The surface this binder covers is a mixed one: a stretch of neighboring strands and the loops beside them, where a small greasy patch lies among basic side chains, with acidic ones close by. It belongs to the target, a type IV pilus assembly PilZ domain protein from Candidatus Omnitrophota, and the binder is a nanobody. Both chains are numbered sequentially from their first residue, so the nanobody numbers do not follow an antibody scheme.

Target sequence: MPRIKTHVPIRYKKLHGGESSEGCGSLSKNISTGGIHFRTNEFISMASRLILEIDLPMLNKPIRAISKVAWIRKAGSSDDYEVGNQFLEISKKDKALLSEYVDSVSLYNNEGTTPTEKK
Starting binder sequence: QVQLVESGGGLVQAGDSLRLACAASGITSRIKTMGWFRQAPGKEREYIARILVRVGTAYYADSVKGRYTISRDNAKNTAYLQMNSLKPEDTANYYCAAAEGLVWDGSEGEFDYWGQGTQVTVSS

Here is the predicted structure of the unmutated complex.
Amino acid sequence: MPRIKTHVPIRYKKLHGGESSEGCGSLSKNISTGGIHFRTNEFISMASRLILEIDLPMLNKPIRAISKVAWIRKAGSSDDYEVGNQFLEISKKDKALLSEYVDSVSLYNNEGTTPTEKK
Amino acid sequence: QVQLVESGGGLVQAGDSLRLACAASGITSRIKTMGWFRQAPGKEREYIARILVRVGTAYYADSVKGRYTISRDNAKNTAYLQMNSLKPEDTANYYCAAAEGLVWDGSEGEFDYWGQGTQVTVSS
Repeated sequence: MPRIKTHVPIRYKKLHGGESSEGCGSLSKNISTGGIHFRTNEFISMASRLILEIDLPMLNKPIRAISKVAWIRKAGSSDDYEVGNQFLEISKKDKALLSEYVDSVSLYNNEGTTPTEKK
Repeated sequence: QVQLVESGGGLVQAGDSLRLACAASGITSRIKTMGWFRQAPGKEREYIARILVRVGTAYYADSVKGRYTISRDNAKNTAYLQMNSLKPEDTANYYCAAAEGLVWDGSEGEFDYWGQGTQVTVSS
């Protein structure tokens, strides 16, 4: 699936026993139906699992997923990090909403590139 | 369609332990979160605990943290609530709940299915 550049609000929490009701807020850098890239001000170890809230435009509630950190790198000269996440779990309903969003943005943002050039 | 049936309630004395079970039936493959709530007479229903069934991560309300443990048996589609060091203020009707979504913070509106409840009474 195509990965689109988009800056949607997200919140995340690390999955570990007995933890925390509050999440950390951030903005995505890009998203696909299989994963999300966002920036954060904390280190998150490789393979960490997160629960994510992703606030897609035009929806009245966020979608949610469990992800695994696939990569992390320090962002430039700041104390910020960029984190690539692979979705491990997402409901059928939320995945359908995400797919619809990704398709709609791909249609408007691409220079007529339809990966769909064959279909 | 999911049905939830709680069991294991009863009368116990302060300091005792009790284990509640919630058996899920129907189209259970869509359930991503199971949880427990309780309601004392004249009070609003209170969130207690939830478990994300696939990954097994559990969360607890502050009022029961350290005394209660939620767990599940995937083969039986059953969630359990182990309650230790029971106090008279734990007296309530205990409800099992389930959600097709991943529940973020235990809000009652996040849950799609509810059981009928099982009464727990803790005497002094």

Everything below, structures and outcomes alike, was computed from predicted complexes judged at the interface; nothing was measured.

In the starting model, binder Trp104 lay across the target's Arg11, Tyr12, Lys13, Ile51, Leu52, Glu53 and Arg64, and its backbone hydrogen-bonded to Lys13. Binder Leu102 covered target Arg64, Ala65 and Ile66, with a backbone hydrogen bond to Arg64, while Glu110 formed a salt bridge with that same arginine. At the other side, binder Lys32 paired with target Glu89, Arg54 rested on Glu89, Val55 on Ile66, Thr57 on Leu15 and Tyr59 on Glu19. Binder Arg50 sat near target Lys13, a like charge. Each design below changed the best binder so far, the current lead.

The first design carried E110Q, at the CDR3 residue whose carboxylate was paired with target Arg64. In this binder, E110Q was predicted to reduce binding severely, and the lead stayed as it was. The model gave no dependable placement for the variant, so its new contacts cannot be read. Glutamine is similar in size but uncharged, so the likely cost was the salt bridge.

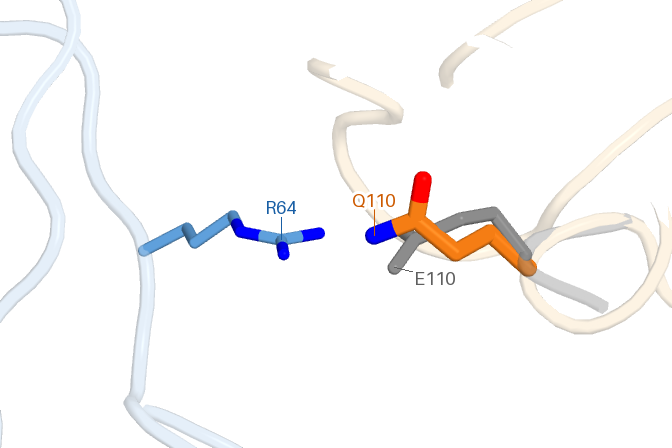
E110Q in close-up near target Arg64, with the variant laid onto the earlier design's pose; the old side chain is gray, the new one orange and the target blue. The close-ups each come from a single predicted structure, whose polar contacts are dashed; a bond that most other predictions lack is treated as absent in the text.

R30D/V55E changed two loops together. Arg30, in CDR1, had no steady contact with the target; Val55, in CDR2, rested on target Ile66. Regarding the target, the R30D/V55E variant was predicted to be a better binder than the current lead, and both substitutions were carried forward. Glu55 now touched target Leu15 and Ile66 and formed a salt bridge with Arg49, though it also sat near the like-charged Glu89. Asp30 only grazed target Lys92. The new salt bridge may account for the gain, but the pair was never separated.

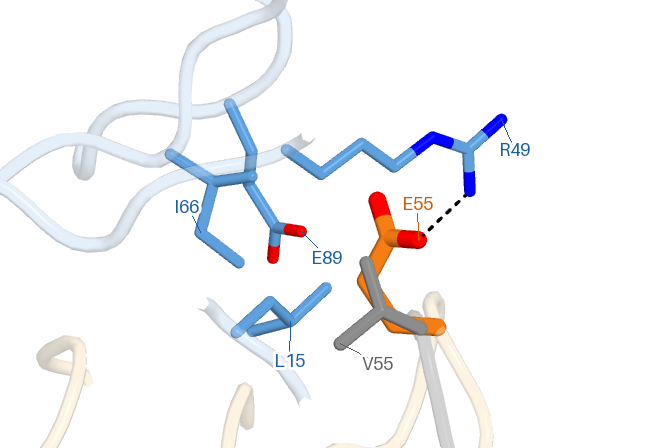
V55E in close-up, with target Leu15, Arg49, Ile66 and Glu89.

R54Y/E110S altered CDR2 and CDR3. Arg54 had been resting on target Glu89, and Glu110 was in its salt bridge with target Arg64. R54Y/E110S, applied to this binder, was predicted to yield a much looser binder, so neither substitution was kept. Again no reliable placement emerged. Serine cannot supply the negative charge that Arg64 had been paired with, which fits the earlier result at 110; the tyrosine's share is unknown.

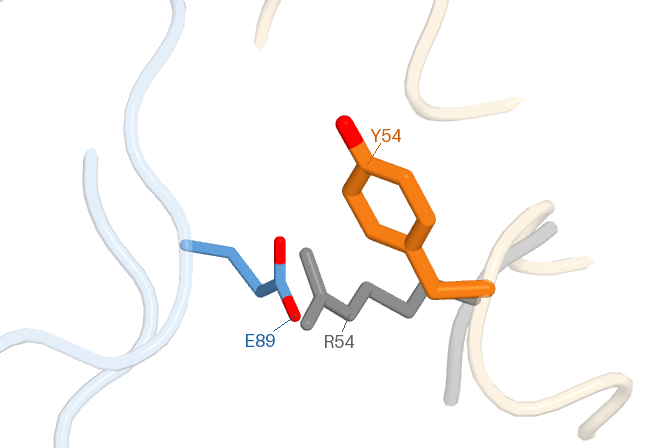
R54Y in close-up, with target Glu89.

Y59F removed a single hydroxyl in CDR2. Tyr59 had hydrogen-bonded through its side chain to the backbone of target Leu15 and packed against Gly18 and Glu19. The modeled complex suggested that Y59F, versus the current lead, tightened binding, and Phe59 was carried forward. The ring now lay on target Ser20, Thr57 traded His16 for Leu15, and Leu102 let go of Glu89. Binder Glu55 was also no longer crowded against target Glu89, and that eased repulsion may have outweighed the lost hydrogen bond.

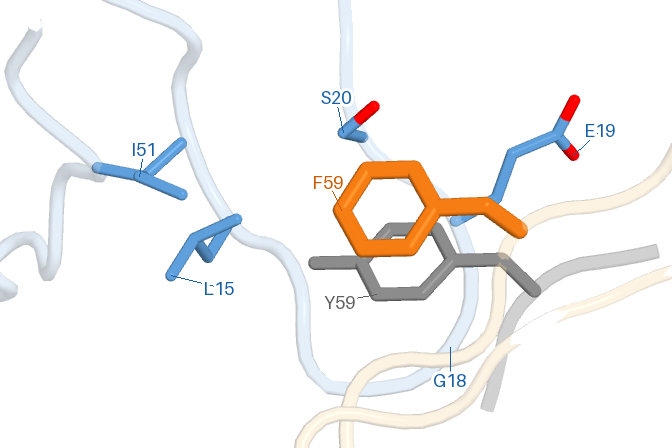
Y59F in close-up, with target Leu15, Gly18, Glu19, Ser20 and Ile51.

F59P/V103A came as a pair. Phe59 was packed on target Ser20, while Val103, in CDR3, made only slight contact with target Ile51 and Arg64. In this binder, F59P/V103A was predicted to reduce binding by a large margin, and the lead was unchanged. Pro59 just brushed target Leu15 and Gly18, Ala103 kept the slight contacts of the valine, and Glu55 was again close to Glu89. Loss of the aromatic ring is the likelier cause, though the pair leaves this open.

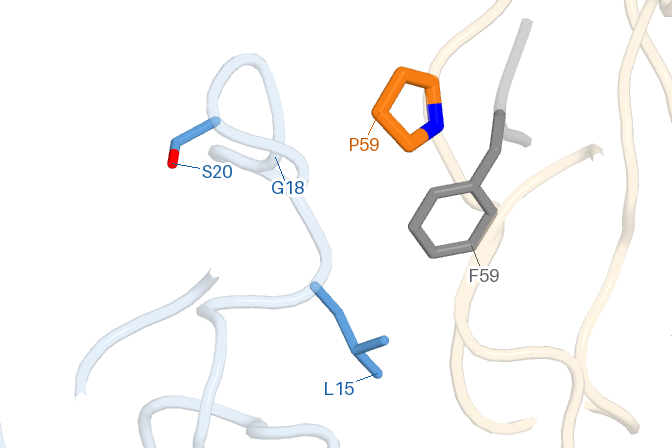
F59P in close-up, with target Leu15, Gly18 and Ser20.

E100G acted in CDR3, where Glu100 had only a marginal contact with target Ser91. Regarding the target, the E100G variant was predicted to be a worse binder than the current lead, and Glu100 stayed. Gly100 had no steady contact, and the salt bridge that Asp30 had by then formed with target Lys92 was gone. Losing that charge pair may explain the drop better than losing so slight a touch at 100.

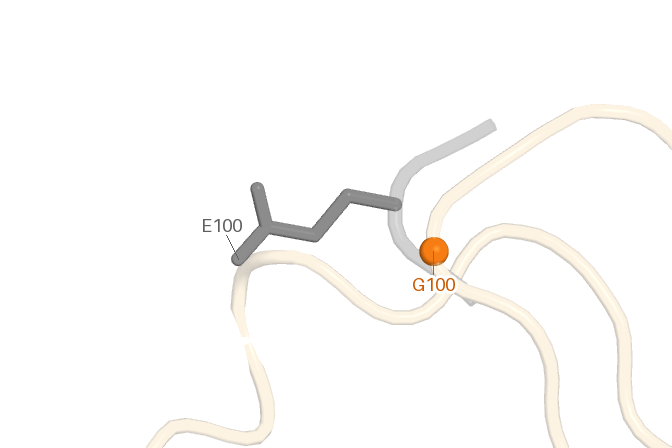
E100G in close-up; no target residue lies close enough to be drawn.

E55Y/L102I replaced two contact residues. Glu55 touched target Leu15, Arg49 and Ile66, held its salt bridge with Arg49, and made a backbone hydrogen bond to Glu89; Leu102 covered Arg64, Ala65 and Ile66 and hydrogen-bonded to Arg64 through its backbone. E55Y/L102I, applied to this binder, was predicted to yield a looser binder, and the lead kept both original residues. Tyr55 lay on Arg49, Ile66, Leu88 and Glu89, and Ile102 kept its old contacts while adding Ile51 and Glu89. Trp104 lost Leu52. With so much contact preserved, the missing charge opposite Arg49 is a plausible cause, but not an isolated one.

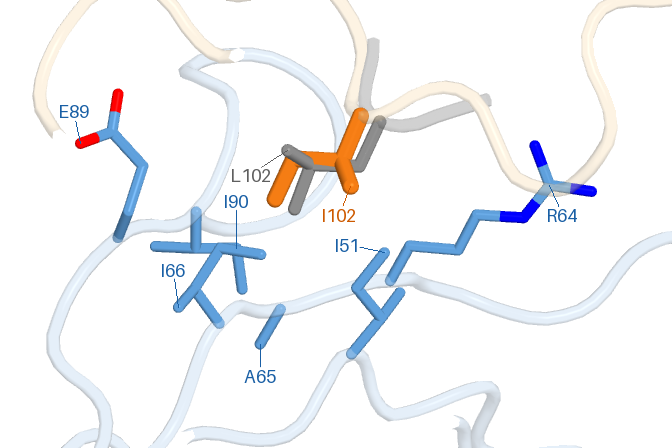
L102I in close-up, with target Ile51, Arg64, Ala65, Ile66, Glu89 and Ile90.

D30A/F59I took away a charge and a ring. Asp30 was packed on target Lys92 and salt-bridged to it; Phe59 lay on Ser20. The modeled complex suggested that D30A/F59I, versus the current lead, loosened binding greatly, and neither was adopted. Ala30 reached nothing steadily, while Ile59 moved onto target Leu15. Glu55 lost Leu15, Trp104 lost Arg64, and Leu102 gained Glu89. Alanine cannot pair with Lys92, which probably hurt, but the effect of Ile59 cannot be separated from it.

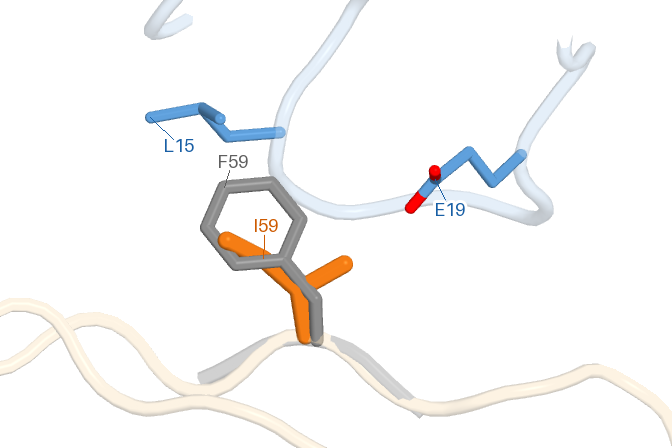
F59I in close-up, with target Leu15 and Glu19 and the old binder laid onto the new pose.

R50K kept the positive charge in CDR2, where Arg50 stood near target Lys13. In this binder, R50K was predicted to reduce binding, and Arg50 remained. Lys50 had no steady contact, and Glu55 gained a hydrogen bond to target His16. Moving a like charge away from Lys13 might have been expected to help, so the contacts do not explain this result.

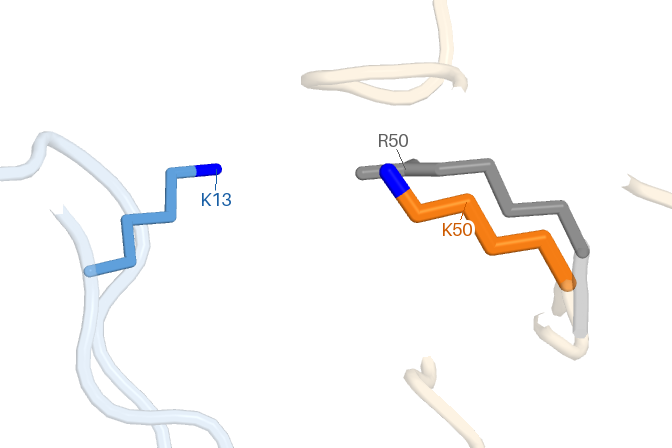
R50K in close-up, with target Lys13.

L102H put an imidazole where Leu102 covered target Arg64, Ala65 and Ile66. Regarding the target, the L102H variant was predicted to be a far worse binder than the current lead, and leucine was retained. His102 kept all those contacts, and the backbone hydrogen bond to Arg64, while adding Glu89. Trp104 swapped Leu52 for Gly23, and Glu110 came near the like-charged Glu53. Placing a more polar side chain against Ala65 and Ile66 is the likely penalty.

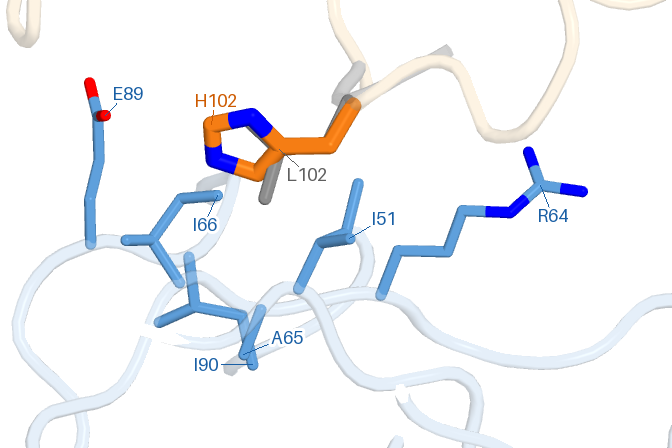
L102H in close-up, with target Ile51, Arg64, Ala65, Ile66, Glu89 and Ile90.

F59Y/W104F exchanged one aromatic for another at two positions. Phe59 sat on target Ser20, and Trp104 spanned Arg11 through Lys13, Ile51 through Glu53, and Arg64. F59Y/W104F, applied to this binder, was predicted to yield a much looser binder, and the lead held. Tyr59 only skimmed target Lys14, Leu15 and Ile51, and Glu55 was again near Glu89. Phe104 touched every residue the tryptophan had and kept the backbone hydrogen bond to Lys13. Asp105 gained a salt bridge with Arg11, Glu110 packed on Arg64, and Leu102 lost its backbone hydrogen bond. Phenylalanine's smaller ring may have covered the site less fully, but restoring Tyr59 may also have contributed.

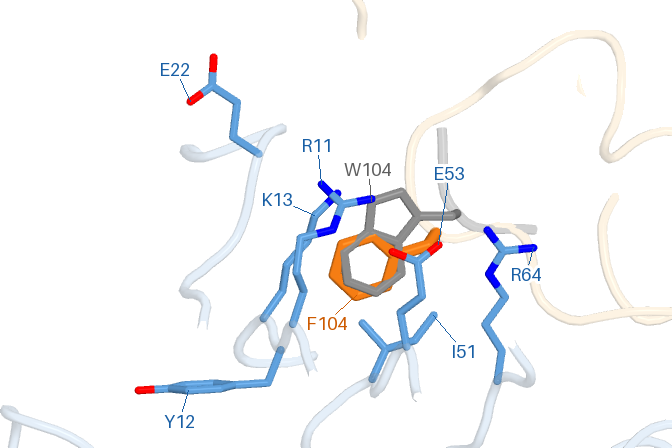
W104F in close-up, with target Arg11, Tyr12, Lys13, Glu22, Ile51, Glu53 and Arg64.

R54N/W104L shortened one side chain and removed an aromatic. Arg54 rested on target Glu89; Trp104 held its broad contact from Arg11 to Arg64. The modeled complex suggested that R54N/W104L, versus the current lead, loosened binding severely, so both were dropped. Asn54 still packed on Glu89 and hydrogen-bonded to it. Leu104 kept its backbone hydrogen bond but touched only Lys13, Ile51, Glu53 and Arg64, while Leu102 gained Glu89. The smaller, non-aromatic side chain at 104 is the likelier culprit, although the substitutions were tested together.

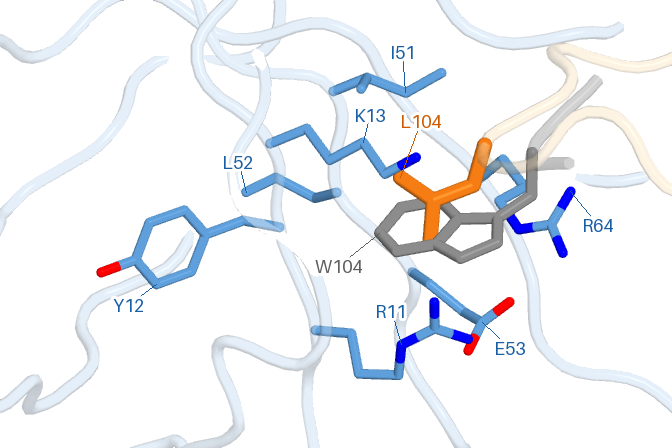
W104L in close-up, with target Arg11, Tyr12, Lys13, Ile51, Leu52, Glu53 and Arg64.

K32L replaced a charged CDR1 side chain that, in the current lead, made only faint contact with target Glu89, Ile90 and Ser91. In this binder, K32L was predicted to boost binding, and Leu32 was carried forward. It packed firmly on Glu89 and Ser91, while Trp104 gave up Leu52. The lysine had no salt bridge left to lose here, so the leucine's closer packing is a reasonable explanation.

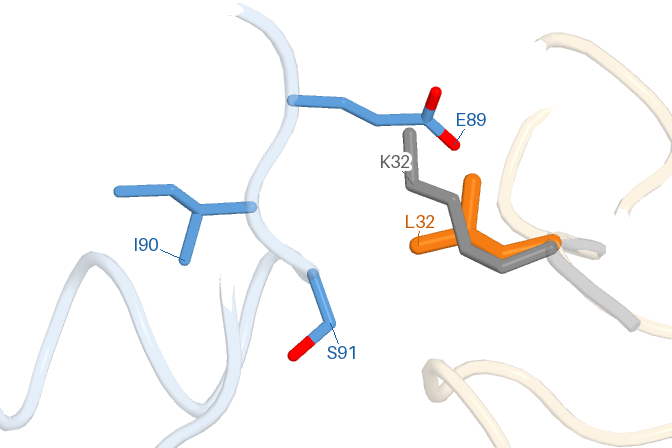
K32L in close-up, with target Glu89, Ile90 and Ser91.

L32Y/W104E changed that new leucine and the central tryptophan. Leu32 packed on target Glu89 and Ser91; Trp104 covered Arg11, Tyr12, Lys13, Ile51, Glu53 and Arg64. Regarding the target, the L32Y/W104E variant was predicted to be a far worse binder than the current lead, which stayed in place. Tyr32 kept both contacts and hydrogen-bonded through its side chain to the backbone of Lys92. Glu104 formed a salt bridge with Lys13 but lost Arg11 and Tyr12 and sat near the like-charged Glu53; Leu52 and Glu55 both lost target Leu15. Loss of the large aromatic probably outweighed the new salt bridge, while tyrosine at 32 remains unjudged.

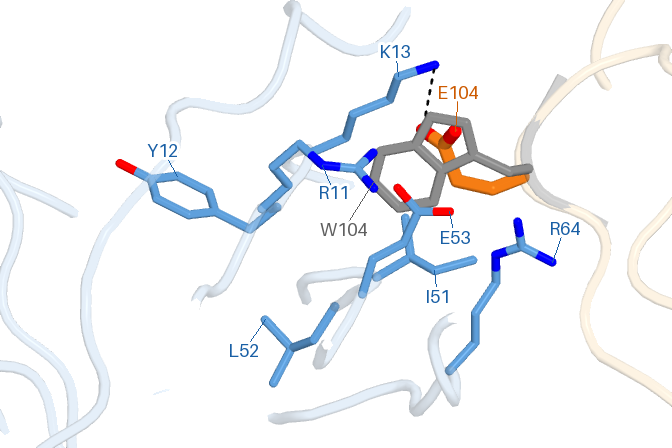
W104E in close-up, with target Arg11, Tyr12, Lys13, Ile51, Leu52, Glu53 and Arg64.

L102Y returned to the residue over target Arg64, Ala65 and Ile66. L102Y, applied to this binder, was predicted to yield a looser binder, and leucine was kept. Tyr102 retained the backbone hydrogen bond and reached Ile51 and Glu89, but lost Ala65. Ser29 and Asp30 gained contacts around Lys92, yet Leu32 lost Glu89 and Glu55 lost its salt bridge with Arg49. The bulkier, more polar ring seems to have suited the small greasy patch less well.

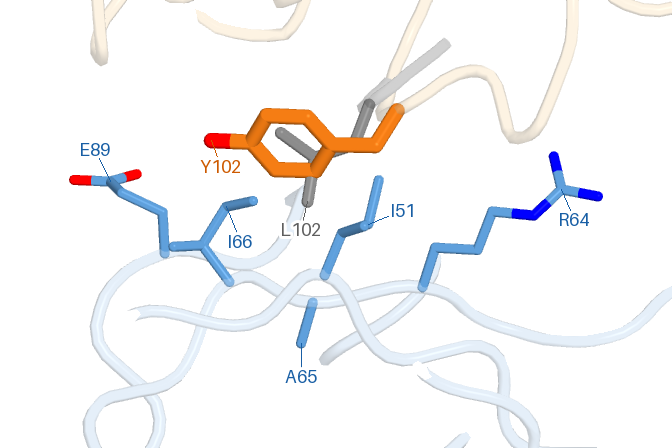
L102Y in close-up, with target Ile51, Arg64, Ala65, Ile66 and Glu89.

T57M/L102E paired a CDR2 change with one in CDR3. Thr57 packed on target Leu15 and hydrogen-bonded to His16; Leu102 had its usual contacts with Arg64, Ala65 and Ile66. The modeled complex suggested that T57M/L102E, versus the current lead, loosened binding greatly, and neither was kept. No trustworthy placement came out for either residue. A charged side chain against Ala65 and Ile66 is a likely problem, but methionine's effect is unknown.

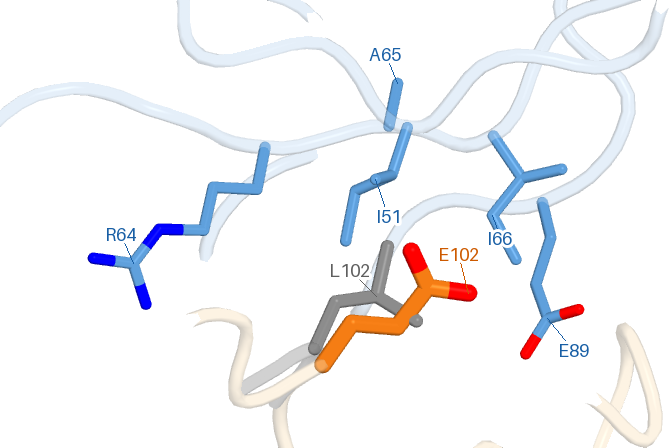
L102E in close-up, with target Ile51, Arg64, Ala65, Ile66 and Glu89 and the variant laid onto the earlier design's pose.

The best design therefore carried R30D, V55E, Y59F and K32L, and was predicted to bind far better than the starting nanobody.

Best binder sequence: QVQLVESGGGLVQAGDSLRLACAASGITSDILTMGWFRQAPGKEREYIARILVREGTAFYADSVKGRYTISRDNAKNTAYLQMNSLKPEDTANYYCAAAEGLVWDGSEGEFDYWGQGTQVTVSS

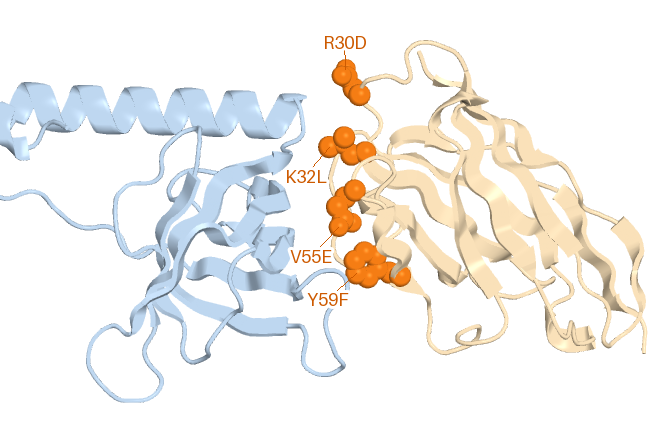
The whole final complex, with the target pale blue, the binder pale orange and the side chains that differ from the start shown as orange spheres.

Taken together, the predictions favor a binder that puts a large aromatic, a compact greasy side chain and well-placed acids on this surface. Tryptophan at 104 should stay over the target's Arg11–Lys13 and Ile51–Arg64 region: phenylalanine, leucine and glutamate all accompanied large losses, though always alongside another change. Leucine at 102 suits Ala65 and Ile66; histidine and tyrosine were each worse on their own, and isoleucine and glutamate did no better in pairs. Position 110 needs a full negative charge for Arg64, since even glutamine was costly.

Acids also look useful at 55, facing Arg49, and at 30, facing Lys92, although the two arrived together. Leucine at 32 is favored over lysine beside Glu89 and Ser91, and phenylalanine at 59 over tyrosine; proline and isoleucine at 59 fared badly in paired changes. Arg50 is worth keeping even without a clear reason, as is Glu100. Arg54 and Thr57 are best left alone, since their replacements were tested only in losing pairs. The main things to avoid are shrinking the side chain at 104, putting polar or charged groups at 102, and neutralizing the acid at 110.